# Side-chain swaps in a minibinder against prefoldin subunit beta

The starting design is a 77-residue minibinder that lays two of its helices against archaeal prefoldin subunit beta. Structures and outcomes alike are computed here, not measured in an assay.

Target sequence: MKMPDQNKLQEMQILEQNLQNILMQKQTFQIELKETQSALDEIEKSGDEVFKIVGQLMVKSDKESVDKELKKKKELLELRMKTLDKQEKSLSEKLESIREEIMGSADSSRASKQSKSSTQSKNKDKNKEKK

Starting design: SDIEIIRVLLRIVIIIARREAEERGDRDAEARLAELRGRIDDIRNDGELRDFMRELLEVLPPNSSNYRLVRRILDAV

Predicted complex (target, then binder):
């Protein structure tokens, strides 16, 4: 089994930190997205007027205006989640590469020759049947 | 040195395993992995490292890539 060297250790530490940060951010945005969707669902049940919190004040607001604001917030959150998904996928690919280095060195398989000559020779050989 | 490298590897395994346990709804695995995460920085020697990895293997799905990695490291330590 081959253990990573010092340069690989630093790469792994950065990977660990980045992955944890991305997962924490995704959790935060998932909570905000759930709250935003819940608010949209409640507005659909309410009358024409709603209340929204501005600082420490509860302000009477127009239902259609708040609905539009929440839909824009939902779209922004979805876009941020999509960006985090891409970053997580990139980090997962790096982790897979590190795992393959560790598991591959323990495979006991020697450097196998990767020379694959794919010569297609077409032989028009007529196999005759004999009676 | 080798303990530091293995500690980082195990932290990454735990981060991924916690997400996988959360996705499948396995609350017991989440709790055990969180407890293991809290202890990993206290490991000081090879004996404690082996004990830690044995505990981790009890939580990881036996057919997972993470299980095979931790098993391989344990066998080498």
């Amino acid at each position: 089994m081959k253990m990573p060297d010092q340069n690989k250790l630093q790469e792994m530490q950065i990977l660990e930190q980045n992955l944890q940060n991305i997962l924490m951010q995704k959790q935060t945005f998932q909570i905000e997205l759930k709250e935003t969707q819940s608010a949209l669902d409640e507005i659909e049940k309410s009358g024409d007027e709603v209340f929204k919190i501005v600082g420490q004040l509860m302000v009477k607001s127009d239902k259609e205006s708040v609905d539009k604001e929440l839909k824009k917030k939902k779209e922004l959150l979805e876009l941020r989640m999509k960006t985090l998904d891409k970053q997580e996928k990139s980090l997962s690919e790096k982790l897979e590469s590190i795992r393959e280095e560790i598991m591959g060195s323990a495979d006991s398989s020697r450097a196998s020759k990767q020379s694959k000559s794919s010569t297609q020779s077409k032989n028009k050989d007529k196999n005759k049947e004999k009676k | 040195s080798d303990i530091e490298i293995i500690r980082v590897l195990l932290r990454i395994v735990i981060i991924i395993a916690r997400r996988e346990a959360e996705e499948r709804g396995d609350r017991d695995a989440e709790a055990r992995l969180a407890e293991l995460r809290g202890r990993i920085d206290d490991i000081r020697n090879d004996g404690e490292l082996r004990d830690f990895m044995r505990e981790l293997l009890e939580v990881l799905p036996p057919n997972s890539s993470n299980y095979r990695l931790v098993r391989r490291i344990l066998d080498a330590v």

Binder helix 1 supplies a greasy stripe of Ile5, Ile6, Val8, Leu9, Ile12, Ile15 and Ile16, which runs from the target's N-terminal loop across its Met12, Leu19, Leu95 and Ile102. Binder Arg11 and Arg19 pair with target Glu16 and Glu88, while helix 4 rests on target Arg99 and Met103. Each round alters the working design, meaning the best so far, and is compared with it.

## Round 1: E4Q and I15M

Binder Glu4 grazes target Leu9, and Ile15 rests on target Leu19 and Gln20. With glutamine and methionine in their places, does the binder hold on as well?

Prediction: No, it holds on less well. No reliable pose emerges, and neither swap can be blamed separately.

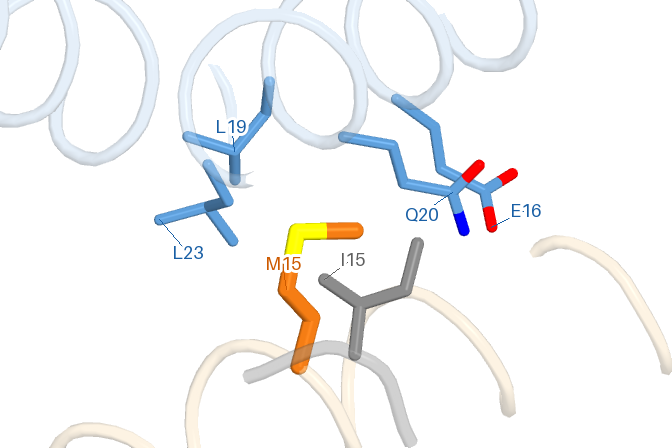
I15M near target Glu16, Leu19, Gln20 and Leu23, with the old side chain gray, the new one orange and target residues blue. Each close-up shows one of several predicted models, with close polar atoms joined by dashes; the text follows the consensus of the predictions, so the two can differ.

## Round 2: I6A

Binder Ile6 leans on Met3 in the target's N-terminal loop. What does trimming it to alanine do?

Prediction: It impairs binding. The binder's placement becomes uncertain, perhaps because a lone methyl group offers the methionine too little nonpolar surface.

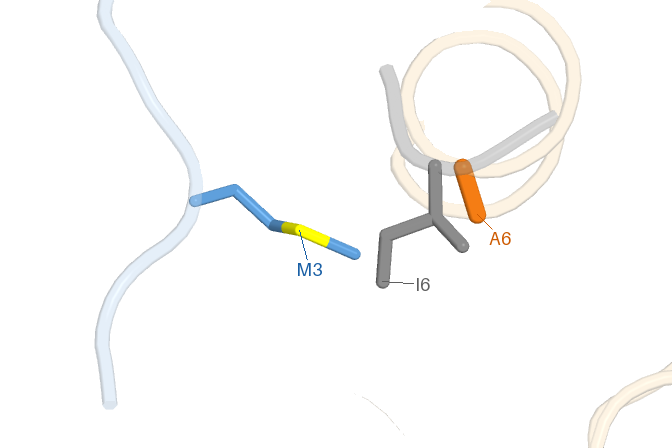
I6A beside target Met3.

## Round 3: V8L

Binder Val8 nestles among target Leu9, Met12 and Gln13. Should leucine be adopted here?

Prediction: No; it seems to undermine binding. There is no dependable pose to inspect, but leucine is also hydrophobic, so its longer shape is the likelier problem.

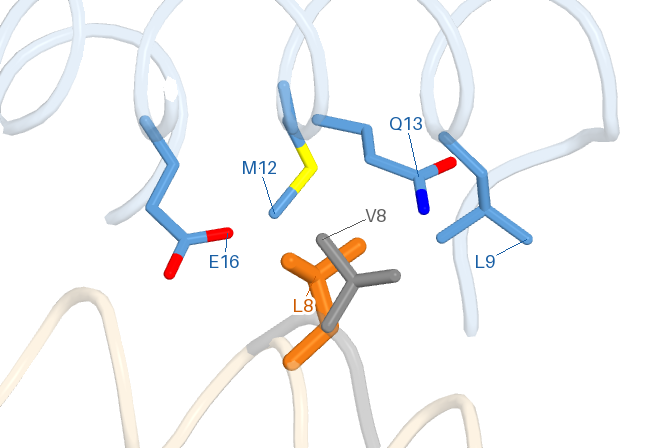
V8L among target Leu9, Met12, Gln13 and Glu16.

## Round 4: V8H

The same valine, against target Leu9, Met12 and Gln13, becomes histidine. Does this swap gain affinity?

Prediction: No, it reduces affinity sharply, leaving the complex ill defined. A bulkier, more polar ring probably suits this snug site even less than leucine does.

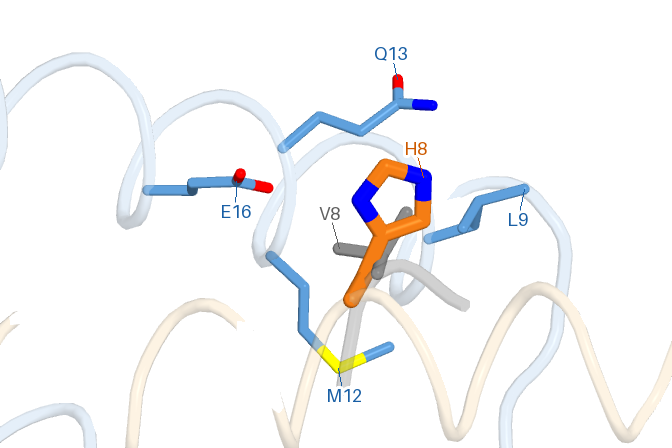
V8H among target Leu9, Met12, Gln13 and Glu16.

## Round 5: I6Q

Glutamine replaces binder Ile6, the partner of target Met3. Does the variant keep its grip?

Prediction: No, it holds on less well, and its position is unclear. Since both a small side chain and a longer polar one fall short, hydrophobic bulk seems to matter here.

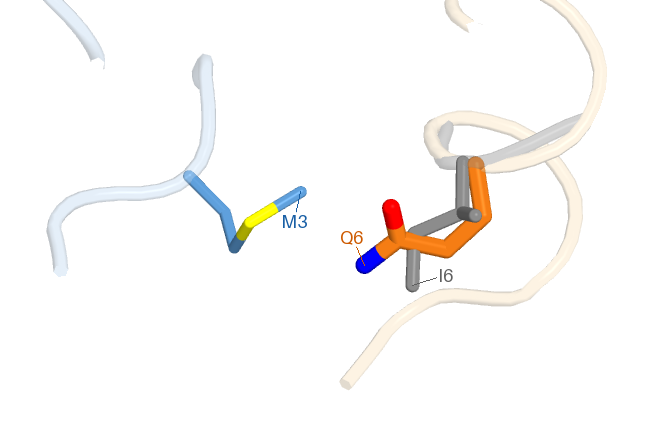
I6Q beside target Met3, with the variant laid onto the earlier design's pose.

## Round 6: R11N

Binder Arg11 lies against target Glu16 and forms a salt bridge with it. How does asparagine affect binding?

Prediction: It impairs binding severely. No trustworthy pose results, but a short, neutral amide cannot make that salt bridge, which plausibly explains the loss.

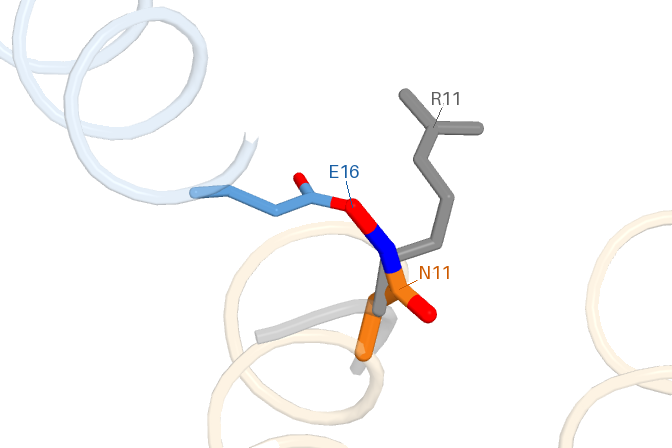
R11N opposite target Glu16.

## Round 7: I12R

Binder Ile12 sits mid-stripe, touching target Met12, Leu15, Glu16 and Leu95. Should arginine go forward here?

Prediction: No; it seems to undermine binding badly, and the binder cannot be placed with confidence. Burying a long, charged side chain among mostly greasy neighbours is probably costly. The starting design remains the working design.

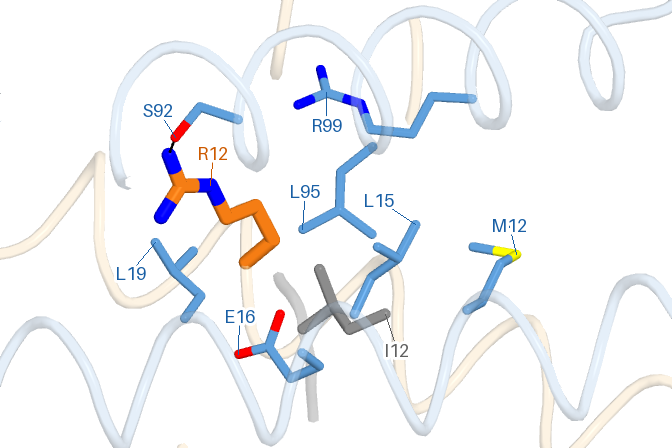
I12R amid target Met12, Leu15, Glu16, Leu19 and Leu95.

## Round 8: S65K

Ser65, on binder helix 4, touches target Arg99. Is lysine a gain-of-affinity swap?

Prediction: Yes, affinity improves greatly. Lys65 keeps the contact with target Arg99 and reaches target Glu96 to form a salt bridge, which may outweigh the nearby like charge in this pose. S65K joins the working design.

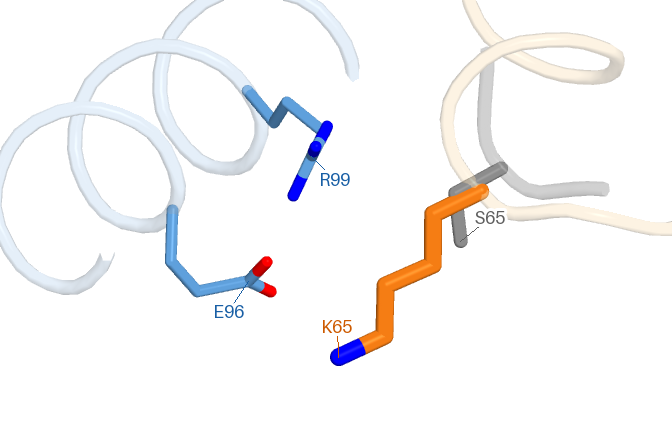
S65K beside target Glu96 and Arg99.

## Round 9: R19F

Binder Arg19 forms a salt bridge with target Glu88. Does a phenylalanine variant hold on as well?

Prediction: Yes, and even better. The ring settles against target Leu23, Lys26 and Gln27, while binder Ile5 picks up target Asp5. Broad packing, without a positive charge near Lys26, seems worth more than the lost ion pair. R19F is kept.

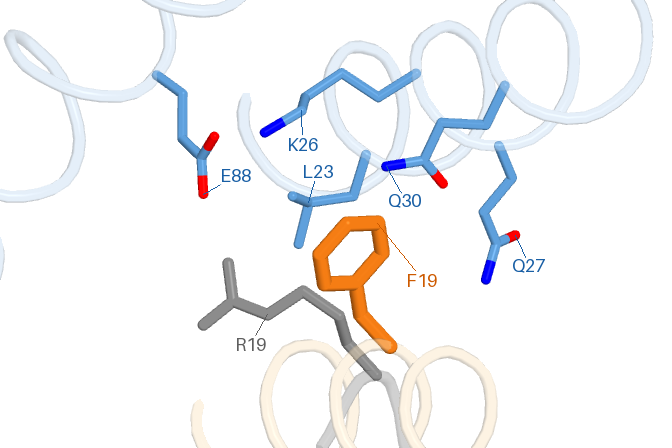
R19F with target Leu23, Lys26, Gln27 and Glu88.

## Round 10: R11H and N66D

Binder Arg11 pairs with target Glu16, and Asn66 hydrogen-bonds to target Arg99. What do histidine and aspartate in their places do?

Prediction: Together they impair binding, and both are dropped. His11 still touches Glu16 but makes no salt bridge. Binder Asp66 and Arg37 gain salt bridges to Arg99 and Glu16 respectively, while binder Lys65 and Leu69 lose their packing against Arg99. Round 6 makes the loss of Arg11 a suspect, though neither swap is isolated.

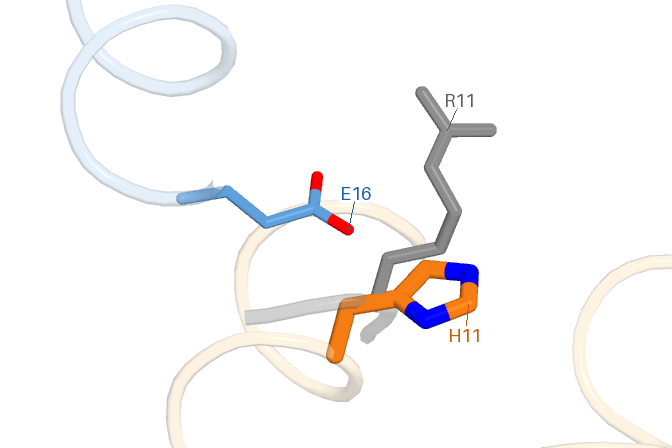
R11H opposite target Glu16.

## Round 11: E22W and L69F

Binder Glu22 only brushes target Gln27, while Leu69 lies on target Arg99, Ile102 and Met103. Should tryptophan and phenylalanine take over?

Prediction: Yes; the pair seems to boost binding, and both are kept. Trp22 covers target Gln27, Gln30 and Ile31, and Phe69 retains Arg99 and Met103. The pose shifts, bringing binder Ile6 onto target Met1 and shedding some other helix 1 contacts. The added aromatic surface may help, but the credit cannot be divided.

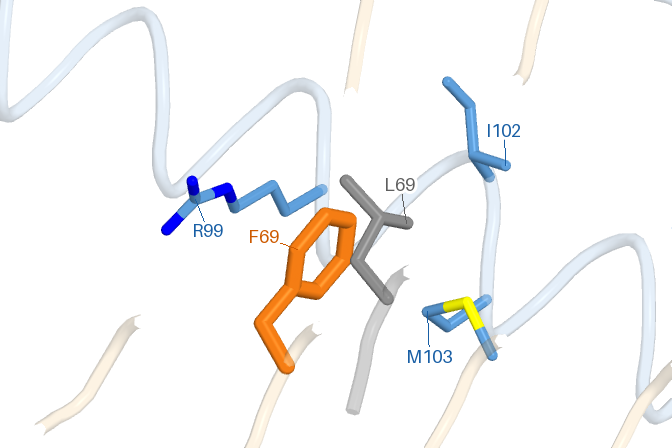
L69F with target Arg99, Ile102 and Met103.

## Round 12: V13I

Binder Val13 scarcely reaches target Arg99. Does the slightly larger isoleucine gain affinity?

Prediction: No, affinity is essentially unchanged. Ile13 is just as marginal a contact, suggesting that the extra carbon has little to grip. Valine stays.

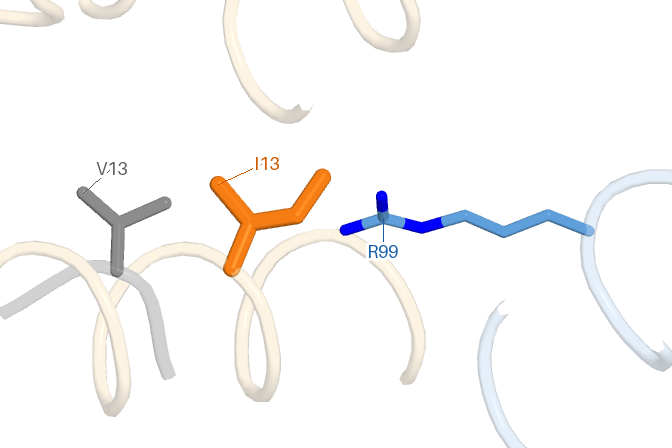
V13I near target Arg99.

## Round 13: K65E

In the working design's present pose, binder Lys65 has no consistent target partner. With its charge reversed, does the binder hold on as well?

Prediction: Yes, about as well, although Glu65 lies near the like-charged target Glu96. The salt bridge from round 8 is no longer steady, which may be why charge now matters so little. Lysine stays.

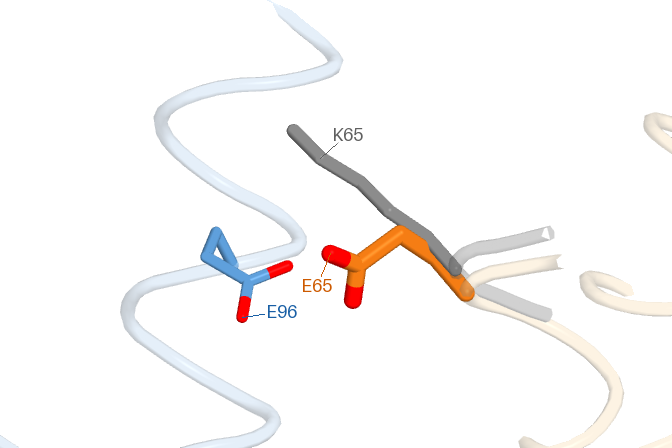
K65E near target Glu96.

## Round 14: D75T and V77I

Binder Asp75 skims target Arg110, and the terminal Val77 has no lasting contact. What do threonine and isoleucine do here?

Prediction: They leave binding about the same and are not kept. Both remain peripheral, presumably too far out to matter, though binder Ile73 loses touch with target Met1.

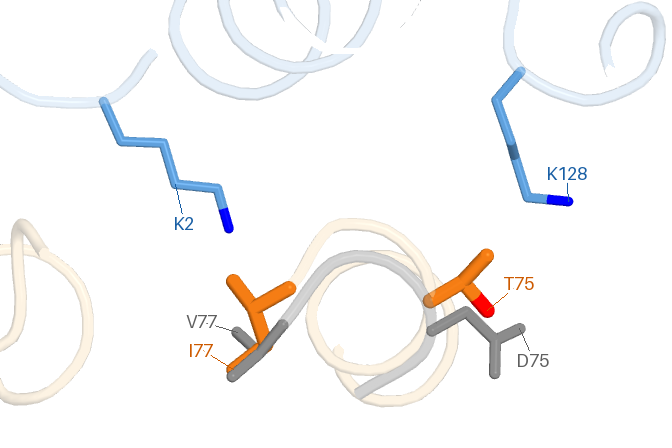
D75T and V77I with target Lys2 and Lys128.

## Round 15: F19L

Binder Phe19 lies across target Leu23, Lys26 and Gln27. Should leucine replace it?

Prediction: No; it seems to weaken binding. In a shifted pose, the new leucine meets target Leu19, Leu23 and Glu88. Binder Val8, Ile12 and Ile15 gain contacts, but binder Leu9 leaves target Met12 and Ile102. A flat ring probably seats the helix better, and phenylalanine stays.

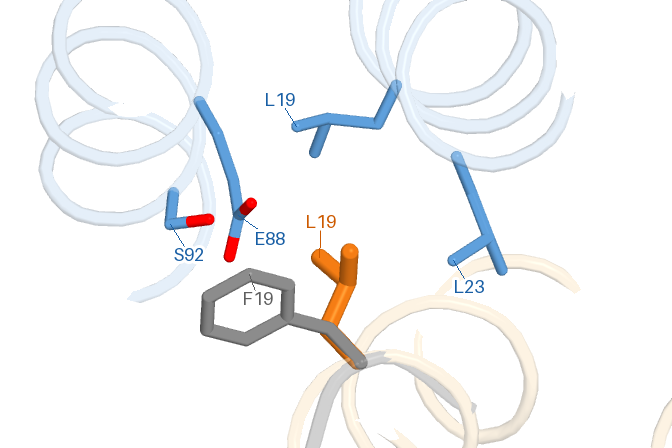
F19L with target Leu19, Leu23, Glu88 and Ser92, the old binder laid onto the new pose.

## Round 16: D2L

Binder Asp2 hovers at the edge of target Met1, Lys2 and Met3. Does leucine raise affinity?

Prediction: No, affinity is much the same. Leu2 does rest against Met1, but contact between two chain ends, both probably mobile, may be worth little. The swap is set aside.

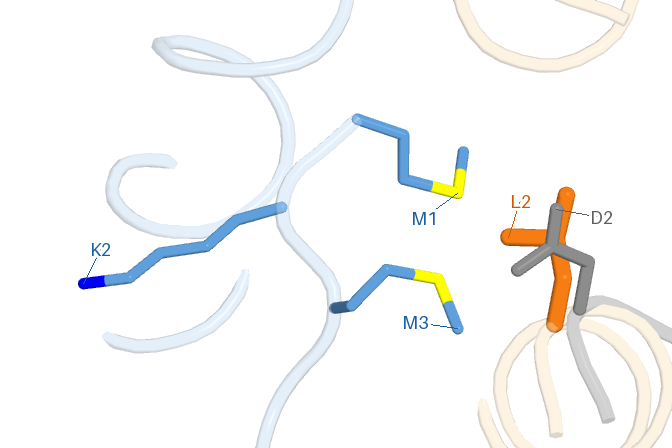
D2L near target Met1, Lys2 and Met3.

## Round 17: I16Q and F19H

Binder Ile16 now only grazes target Leu23 and Leu95, while Phe19 covers target Leu23, Lys26 and Gln27. With glutamine and histidine instead, does the binder hold on as well?

Prediction: Yes, about as well. Gln16 touches target Leu19 and hydrogen-bonds to target Arg99, while His19 keeps a ring against Leu23 and Gln27 and hydrogen-bonds to the latter. Polar bonds may offset lost hydrophobic surface, or one swap may mask the other. Neither is kept.

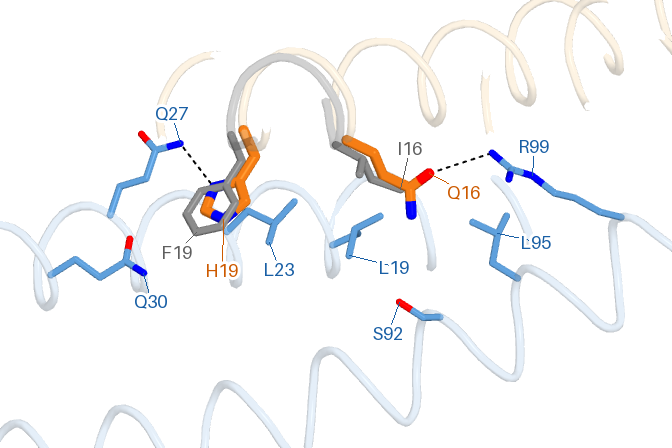
I16Q and F19H with target Leu19, Leu23, Gln27, Leu95 and Arg99.

## Round 18: I5M

Binder Ile5 sits against target Met3, Pro4 and Leu9. What does methionine do to binding?

Prediction: It leaves binding roughly unchanged. The flexible side chain moves to target Met12 and Ile102, while binder Ile6 and Ile73 lose target Met1. This looks like an even trade of nonpolar contacts, and isoleucine stays.

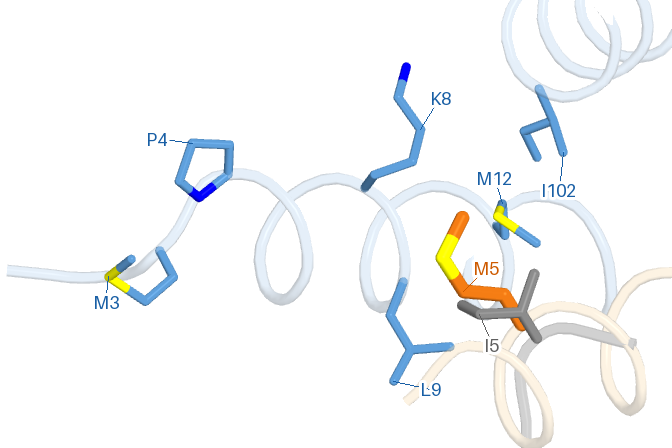
I5M with target Met3, Pro4, Leu9, Met12 and Ile102.

## The resulting design

The best design overall carries S65K, R19F, E22W and L69F. It is predicted to bind far better than the starting design, through a confidently modelled interface.

Final design: SDIEIIRVLLRIVIIIARFEAWERGDRDAEARLAELRGRIDDIRNDGELRDFMRELLEVLPPNSKNYRFVRRILDAV

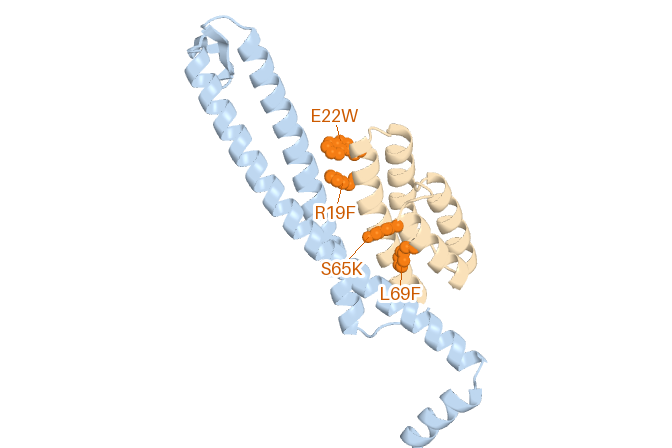
The whole final complex, with the target pale blue, the binder pale orange and the side chains that differ from the start as orange spheres.

## What does this target want from a binder?

The predictions favor a closely fitted hydrophobic stripe on binder helix 1: greasy bulk at position 6 for the target's N-terminal methionines, a compact valine at 8 against target Met12 and Gln13, and isoleucine at 12 against target Leu95. Beside the stripe, they favor arginine at 11 to pair with target Glu16.

Further along, they favor an aromatic ring at binder position 19, over target Leu23 and Gln27. Trp22 and Phe69, tested only together, cover the patches around target Ile31 and Met103. Lysine at 65 brings a large predicted gain where it reaches target Glu96, though glutamate does about as well after the pose shifts.

The predictions argue against shrinking position 6 or making it polar, enlarging 8, removing the charge at 11, burying arginine at 12, or trading the ring at 19 for leucine. The swaps tried at the fringe, at binder positions 2, 13, 75 and 77, make little computed difference.